Side-chain edits in a minibinder against a ParB N-terminal domain-containing protein

The starting design was a helical minibinder of 93 residues, modelled with its first three helices against a ParB N-terminal domain-containing protein from Bacillota.

Target sequence: MQKTAQLKVLPVGVLKPAAYNPRKKLKPGDKEYEKIKNSITEFGFADPLVVNADMTIIGGHQRLTVAMDLGYTEVPCAVVDIDKVREKALNIALNKITGAWDDSLLADLLKDIENSDFDLGKTGFEPPEIETL

Starting design: MSLSSLLSSRRKRAFLISFFNFLQQLEDEEVSNLAVALVVSVTVGKKDLFRKFARKRGVSSEKIEKAIDLMAELYNSGNYSLEDFEEIRNILR

The predicted pose of the binder on its target:
Amino acid sequence: MQKTAQLKVLPVGVLKPAAYNPRKKLKPGDKEYEKIKNSITEFGFADPLVVNADMTIIGGHQRLTVAMDLGYTEVPCAVVDIDKVREKALNIALNKITGAWDDSLLADLLKDIENSDFDLGKTGFEPPEIETL
Amino acid sequence: MSLSSLLSSRRKRAFLISFFNFLQQLEDEEVSNLAVALVVSVTVGKKDLFRKFARKRGVSSEKIEKAIDLMAELYNSGNYSLEDFEEIRNILR
């Protein structure tokens, strides 16, 4: 077994959203927003973000939104160092844990893996379907 | 959110992080790609997509089902070790 993920506390300002992340931005009053707010209030920010070495957020976008609204300027992160195909794969799996997943993203991932000349420019990856900040 | 639900989610995230770190250290790209397809397909409950993907790449039906069963067991239980990850690699070899 090689190295495990590094836990680090990172300033919110260095974190970048993933271009392919389909999660809806939560607002106060939303059911999911209030669940996250109550969890952070009761337990603290106990469930770290998952981020790549280039500061791309792989998982926890909604938790970050709520934490920033609560005044957090830094958050705990589990940092991984993986390529972009695996980053998208990990994002898909992590979104399933929170109940938000997309069958089309899994199909695209499997096509990306099948192609011998994989890169973002050749895979048909389409940023317009990805939430922007 | 209940404490039990929070801990369950954290356990599954820890599993995924550990497995993806293991994948990045594999030198055999084909095995690594099969393992990525496996963990994502099992995690999202779309096991048939892995079956199609792996069959196209020449993996026997016996190996396909063995890999699916082991991955699902590890993901859902949260009880995993390096030896378990190596076993998945060996099945997909």

All structures, and all gains or losses in binding, were computed rather than measured. In binder helix 1, R13 formed a salt bridge with target D47, while L16 and F20 lay along the target helix bearing R86, A89, L90, A93 and L94. In helix 2, S32 and N33 hydrogen-bonded to target R86, and V40 sat among target A89, I92, L106 and L109. Helix 3 placed L49 against target L106 and F53 against target L110, I113 and E114.

Each variant was made from and compared with the template, the best design up to that point. Residues below belong to the binder unless assigned to the target.

When R to Y at position 10 and S to N at position 32 were applied, predicted binding went down. R10 had hydrogen-bonded to the backbone of target A46 and touched target D47, whereas Y10 only rested against target P48. N32 kept the hydrogen bond to target R86, although either edit could have caused the decline.

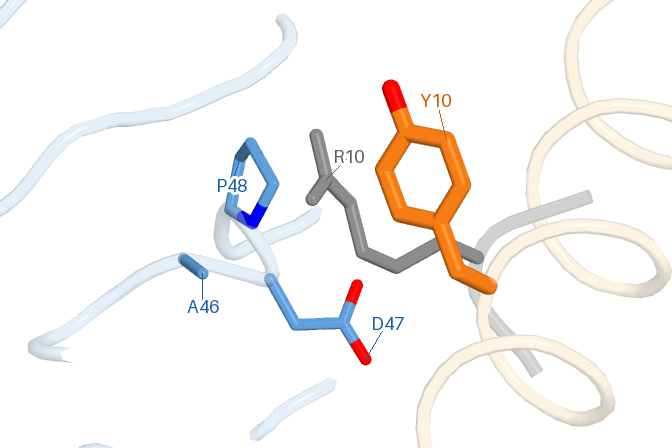
R to Y at position 10 near target A46, D47 and P48, with the old side chain gray, the new one orange and target residues blue. Each close-up shows one of several predicted models, with close polar atoms joined by dashes; the text counts only contacts that most of the models share.

Edited by S to W at position 32 and K to R at position 56, the binder was predicted to bind far less strongly. It could not be placed reliably on the target. K56 had only grazed target E114, while S32 had bonded to target R86, where a bulky indole may not have fitted.

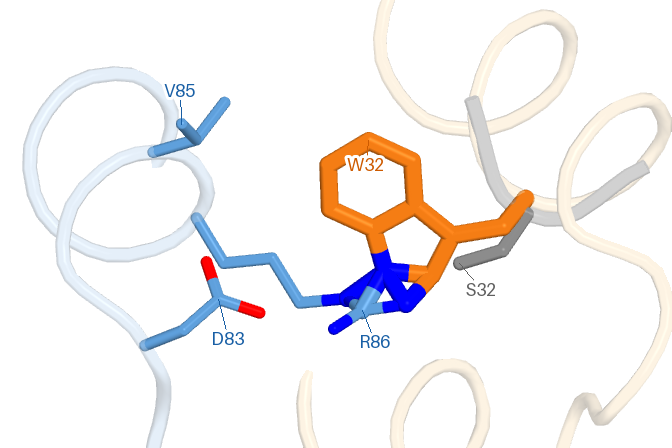
S to W at position 32, with target D83, V85 and R86.

For Q to K at position 24 with L to M at position 82, the predicted call was little change in binding. Q24 had leaned on target I82, and K24 instead made a salt bridge and a backbone hydrogen bond with target D81, without net benefit. Position 82, in helix 5, had no lasting target contact in either form.

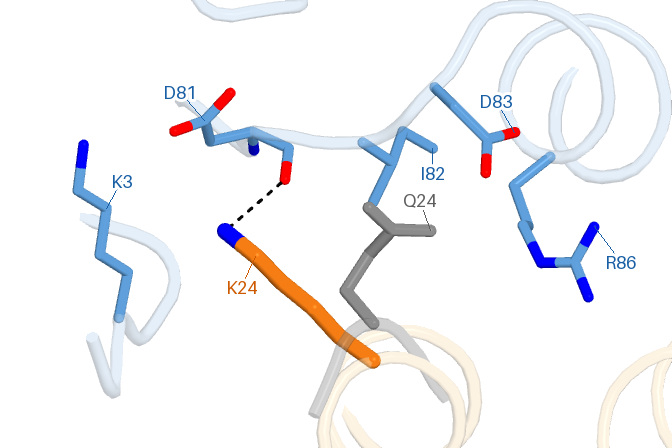
Q to K at position 24, with target D81, I82, D83 and R86.

L to F at position 16 with E to K at position 29 made the modelled binder stick more tightly. L16 had touched target A93 and L94, and the larger ring spanned target L90, A93 and I97. K29 brought a previously uninvolved position near the like charge of target R86, so broader hydrophobic coverage seemed the likelier cause, though neither edit was isolated. This variant became the template.

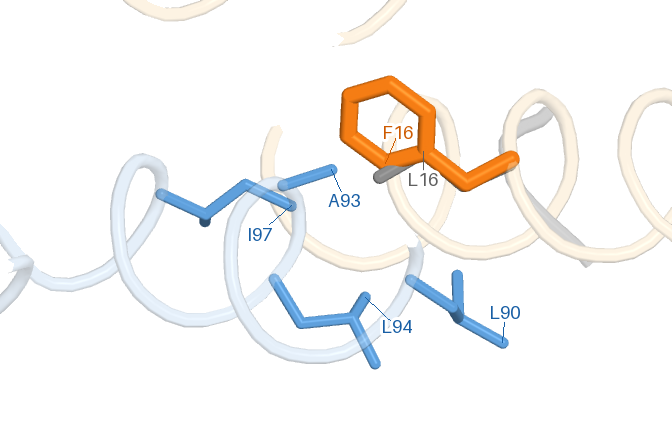
L to F at position 16, with target L90, A93, L94 and I97.

The next variant combined L to Q at position 23 with D to Y at position 28. It badly hurt predicted binding and left no dependable binding geometry. L23 had only brushed target R86, and loop residue D28 had no persistent partner, so the contacts did not explain the loss.

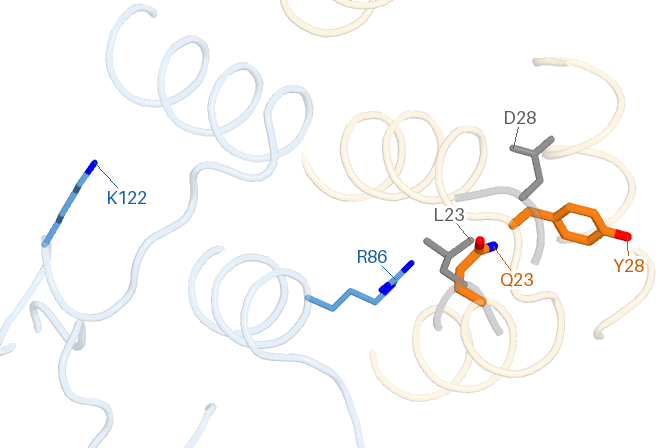
L to Q at position 23 and D to Y at position 28, with target R86 and K122.

With A to I at position 37 and V to L at position 40, predicted affinity increased relative to the template. A37 had scarcely reached target L110 and I113, but I37 nestled against both. L40 retained target A89, I92 and L106 and exchanged target L109 for A93. Together, the larger aliphatic side chains probably let helix 2 fill this hydrophobic surface better. Both edits were carried forward.

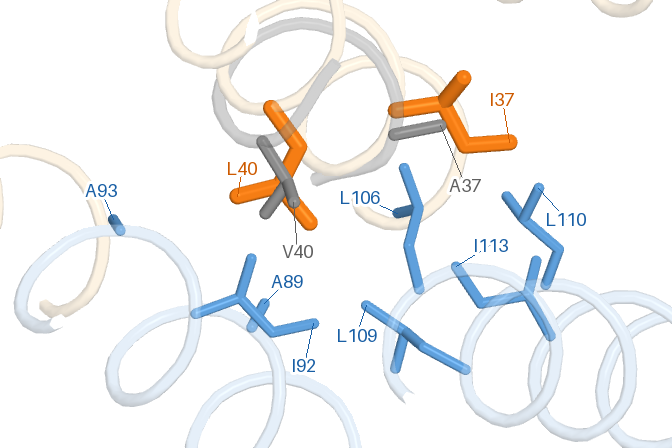
A to I at position 37 and V to L at position 40, with target A89, I92, A93, L106, L110 and I113.

When F to T at position 16 and L to E at position 49 were applied, computed binding fell sharply. T16 largely gave up the ring's contact with target A93 and I97. L49 had lain against target L110 and L133, while E49 merely skimmed target L110. Both edits put polar groups on nonpolar surfaces, a plausible source of the loss.

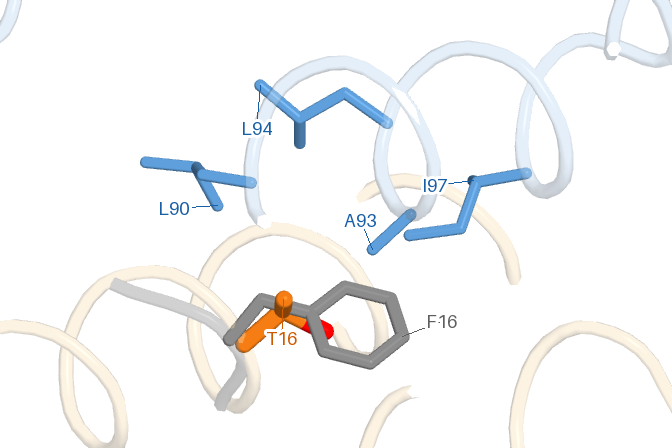
F to T at position 16, with target L90, A93, L94 and I97.

Edited by K to R at position 56 and L to I at position 82, the binder was expected to bind about as strongly. The salt bridge from position 56 moved from target E129 to E114, and R56 also touched target F125, apparently an even trade. I82 made no steady contact.

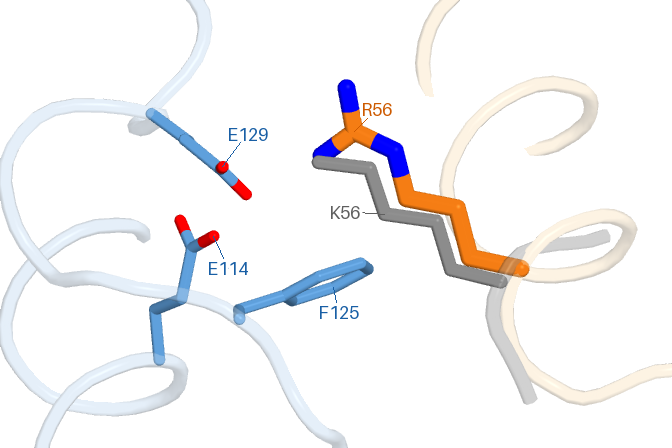
K to R at position 56, with target E114, F125 and E129.

For Q to E at position 24 alone, the prediction was reduced binding. E24 preserved the contacts with target I82 and D83, including the backbone hydrogen bond, and added a salt bridge to target R86. However, its carboxylate lay near that of target D83. Repulsion, or the cost of stripping water from the charge, may have outweighed the new bridge.

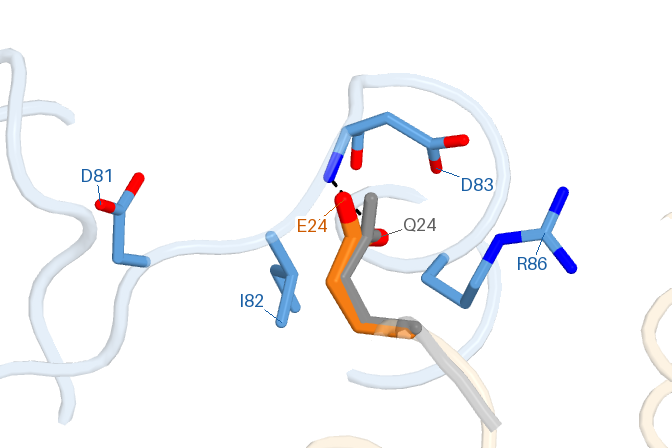
Q to E at position 24, with target D81, I82, D83 and R86.

E to D at position 30 with L to A at position 49 made the modelled binder stick less tightly. Position 30, previously marginal, gained a salt bridge to target K122. A49 lost target L110 and hardly reached target L133, and F53 also left target L110, suggesting that lost hydrophobic packing dominated.

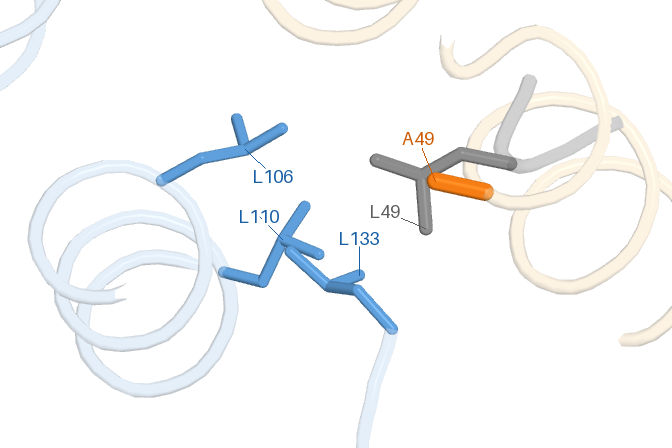
L to A at position 49, with target L106, L110 and L133.

Another variant paired L to F at position 6 with L to Q at position 49. It hurt predicted binding. F6 reached target D47, where L6 had lacked a steady partner in the template. Q49 kept target L110 and L133 and added target L106, but an amide probably suited these leucines poorly. The two effects could not be separated.

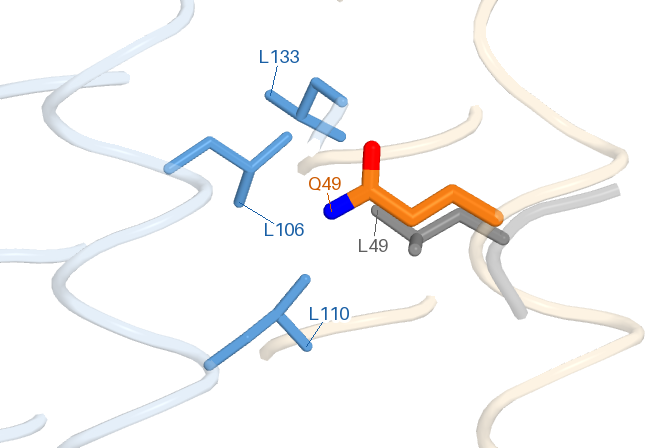
L to Q at position 49, with target L106, L110 and L133.

With K to L at position 12 and R to N at position 57, predicted affinity roughly matched the template. L12 touched target I97 as lysine had. Position 57 exchanged a salt bridge with target D117 for contact with target F118, suggesting that the bridge was replaceable.

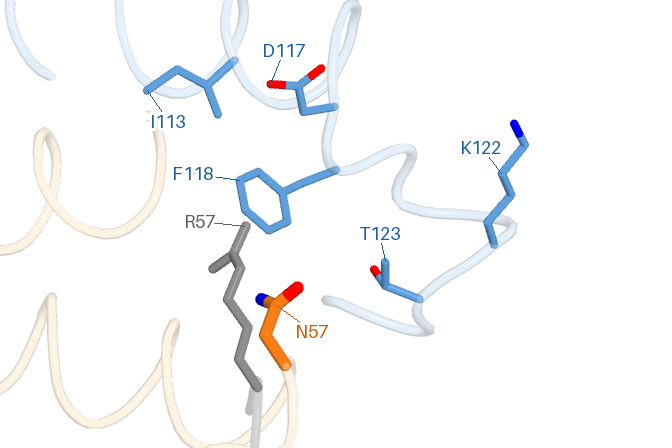
R to N at position 57, with target I113, D117 and F118.

When Q to S at position 24 and V to T at position 36 were applied, computed binding stayed about flat. S24 kept the hydrogen bond to the backbone of target D83 and added one to its side chain. Position 36 traded packing against target I113 for a hydrogen bond to target R86. The added polar bonds brought no evident advantage.

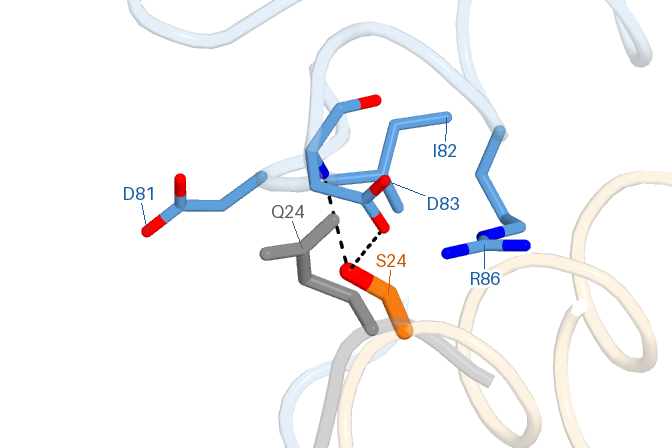
Q to S at position 24, with target D81, I82, D83 and R86.

Edited by F to M at position 53 and K to P at position 56, the binder was predicted to bind about as strongly. Contact with target L110 and the salt bridge to target E129 both disappeared. Since proline also tends to disturb helices, this part of helix 3 appeared to contribute little.

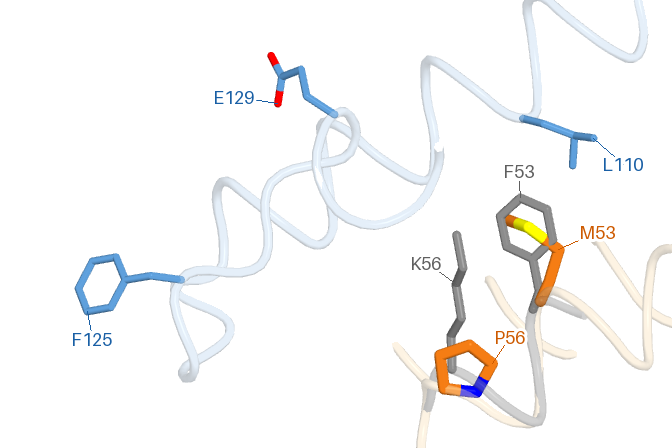
F to M at position 53 and K to P at position 56, with target L110, F125 and E129.

For K to A at position 12 with S to N at position 81, the predicted call was essentially unchanged binding. Even alanine reached target I97, implying that lysine's length and charge were dispensable. Loop position 81 had no stable target contact before or after.

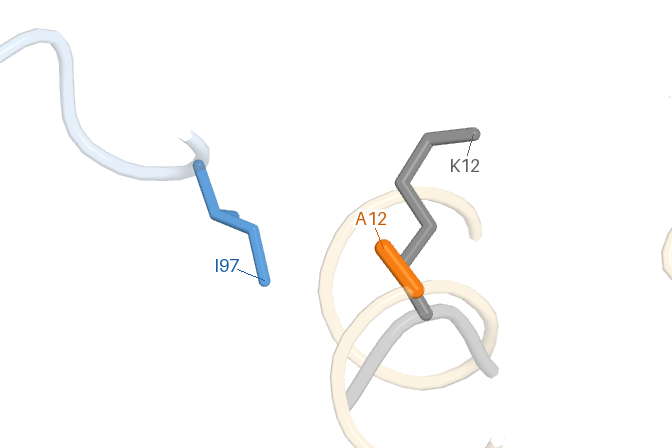
K to A at position 12, with target I97.

F to D at position 20 with S to W at position 32 made the modelled binder stick far less tightly. No trustworthy arrangement of the complex emerged. A short, charged group replaced the ring covering target R86, A89 and L90, and tryptophan again replaced the serine bonded to target R86. Either change might have sufficed.

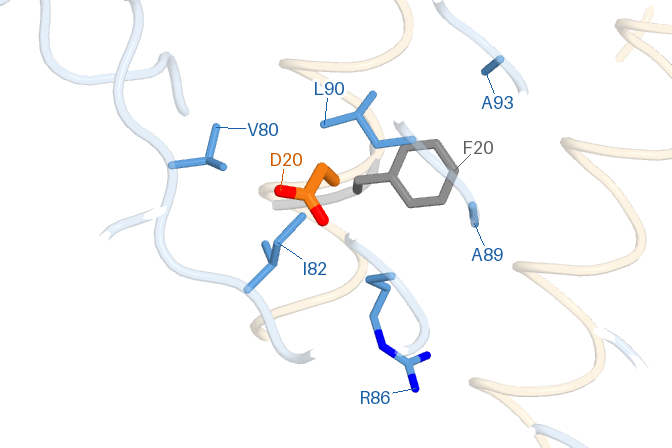
F to D at position 20, laid onto the template's pose, with target R86, A89, L90 and A93.

A further variant joined L to F at position 6 with S to N at position 32. It greatly hurt predicted binding. F6 gained contact with target D47 and N32 still bonded to target R86, so the contacts left the drop unexplained. Each edit had already appeared in a poorer variant, but neither had been tested alone.

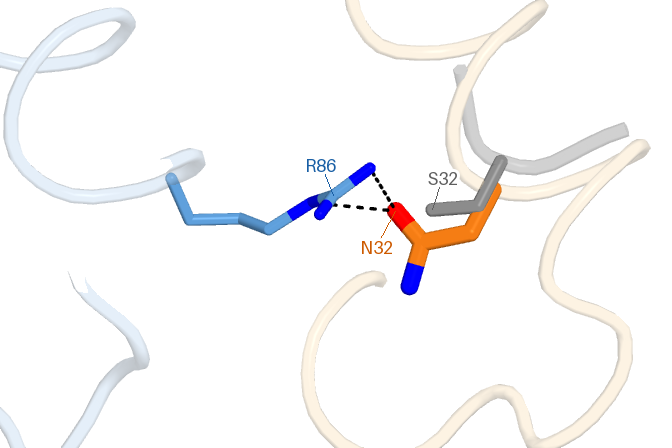
S to N at position 32, with target R86.

With F to M at position 20, predicted affinity was close to that of the template. Methionine covered target R86, A89 and L90 as the ring had, suggesting that the site needed hydrophobic bulk more than aromaticity.

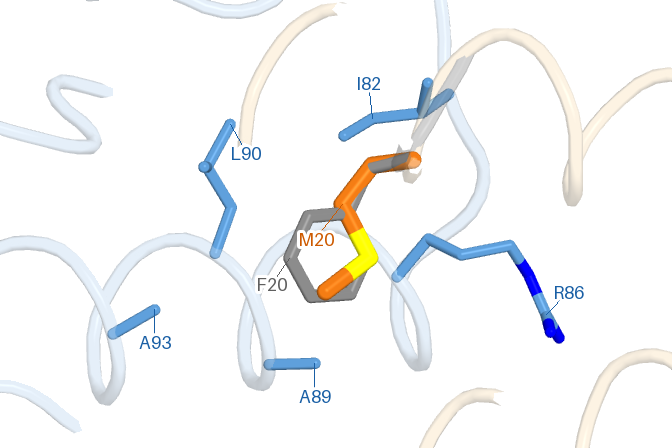
F to M at position 20, with target R86, A89, L90 and A93.

When V to G at position 44 was applied, predicted binding went up. V44, in helix 2, had pressed against target W101, whereas glycine only grazed target K96 and W101. Elsewhere, L6 and R10 gained contact with target D47, and V36 with target A89, while L40 lost target L106 and T43 lost target K96. Removing the branched side chain may have let the helices settle more favorably. The edit was kept.

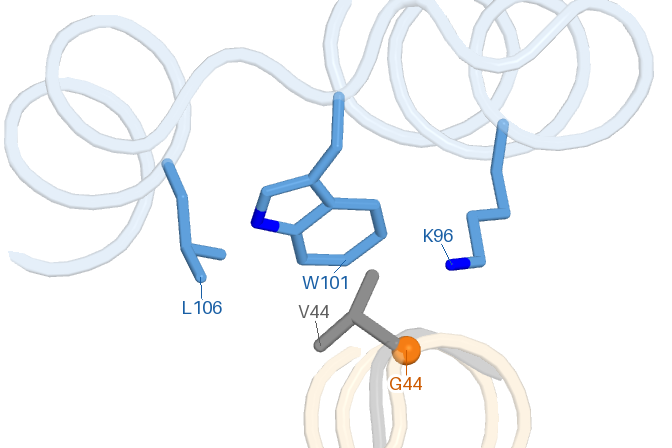
V to G at position 44, with target K96, W101 and L106.

That variant was the best overall and was predicted to bind far better than the starting design, with a confidently modelled interface. It carried F16, K29, I37, L40 and G44.

Final design: MSLSSLLSSRRKRAFFISFFNFLQQLEDKEVSNLAVILVLSVTGGKKDLFRKFARKRGVSSEKIEKAIDLMAELYNSGNYSLEDFEEIRNILR

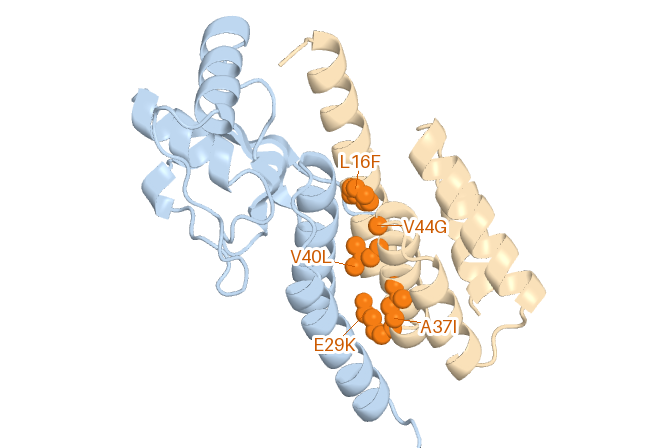
The final complex, with the target pale blue, the binder pale orange and side chains that differ from the start as orange spheres.

Overall, the predictions favored substantial hydrophobic side chains facing the target's helices: F16 against target A93, L94 and I97, phenylalanine or methionine at position 20 against target A89 and L90, I37 against target L110 and I113, L40 against target A89, I92 and A93, and L49 against target L110. Around this core they favored glycine over valine at position 44 and retention of the small hydrogen-bonding S32 beside target R86. Support for positions 16, 32, 37, 40 and 49 came only from paired edits. Positions 12, 53, 56 and 57 tolerated change, and added salt bridges gave no reliable gain. The predictions disfavored glutamate at position 24 near target D83, along with variants carrying small or polar residues at positions 16, 20 or 49, larger residues at position 32, phenylalanine at position 6, or Q23 together with Y28.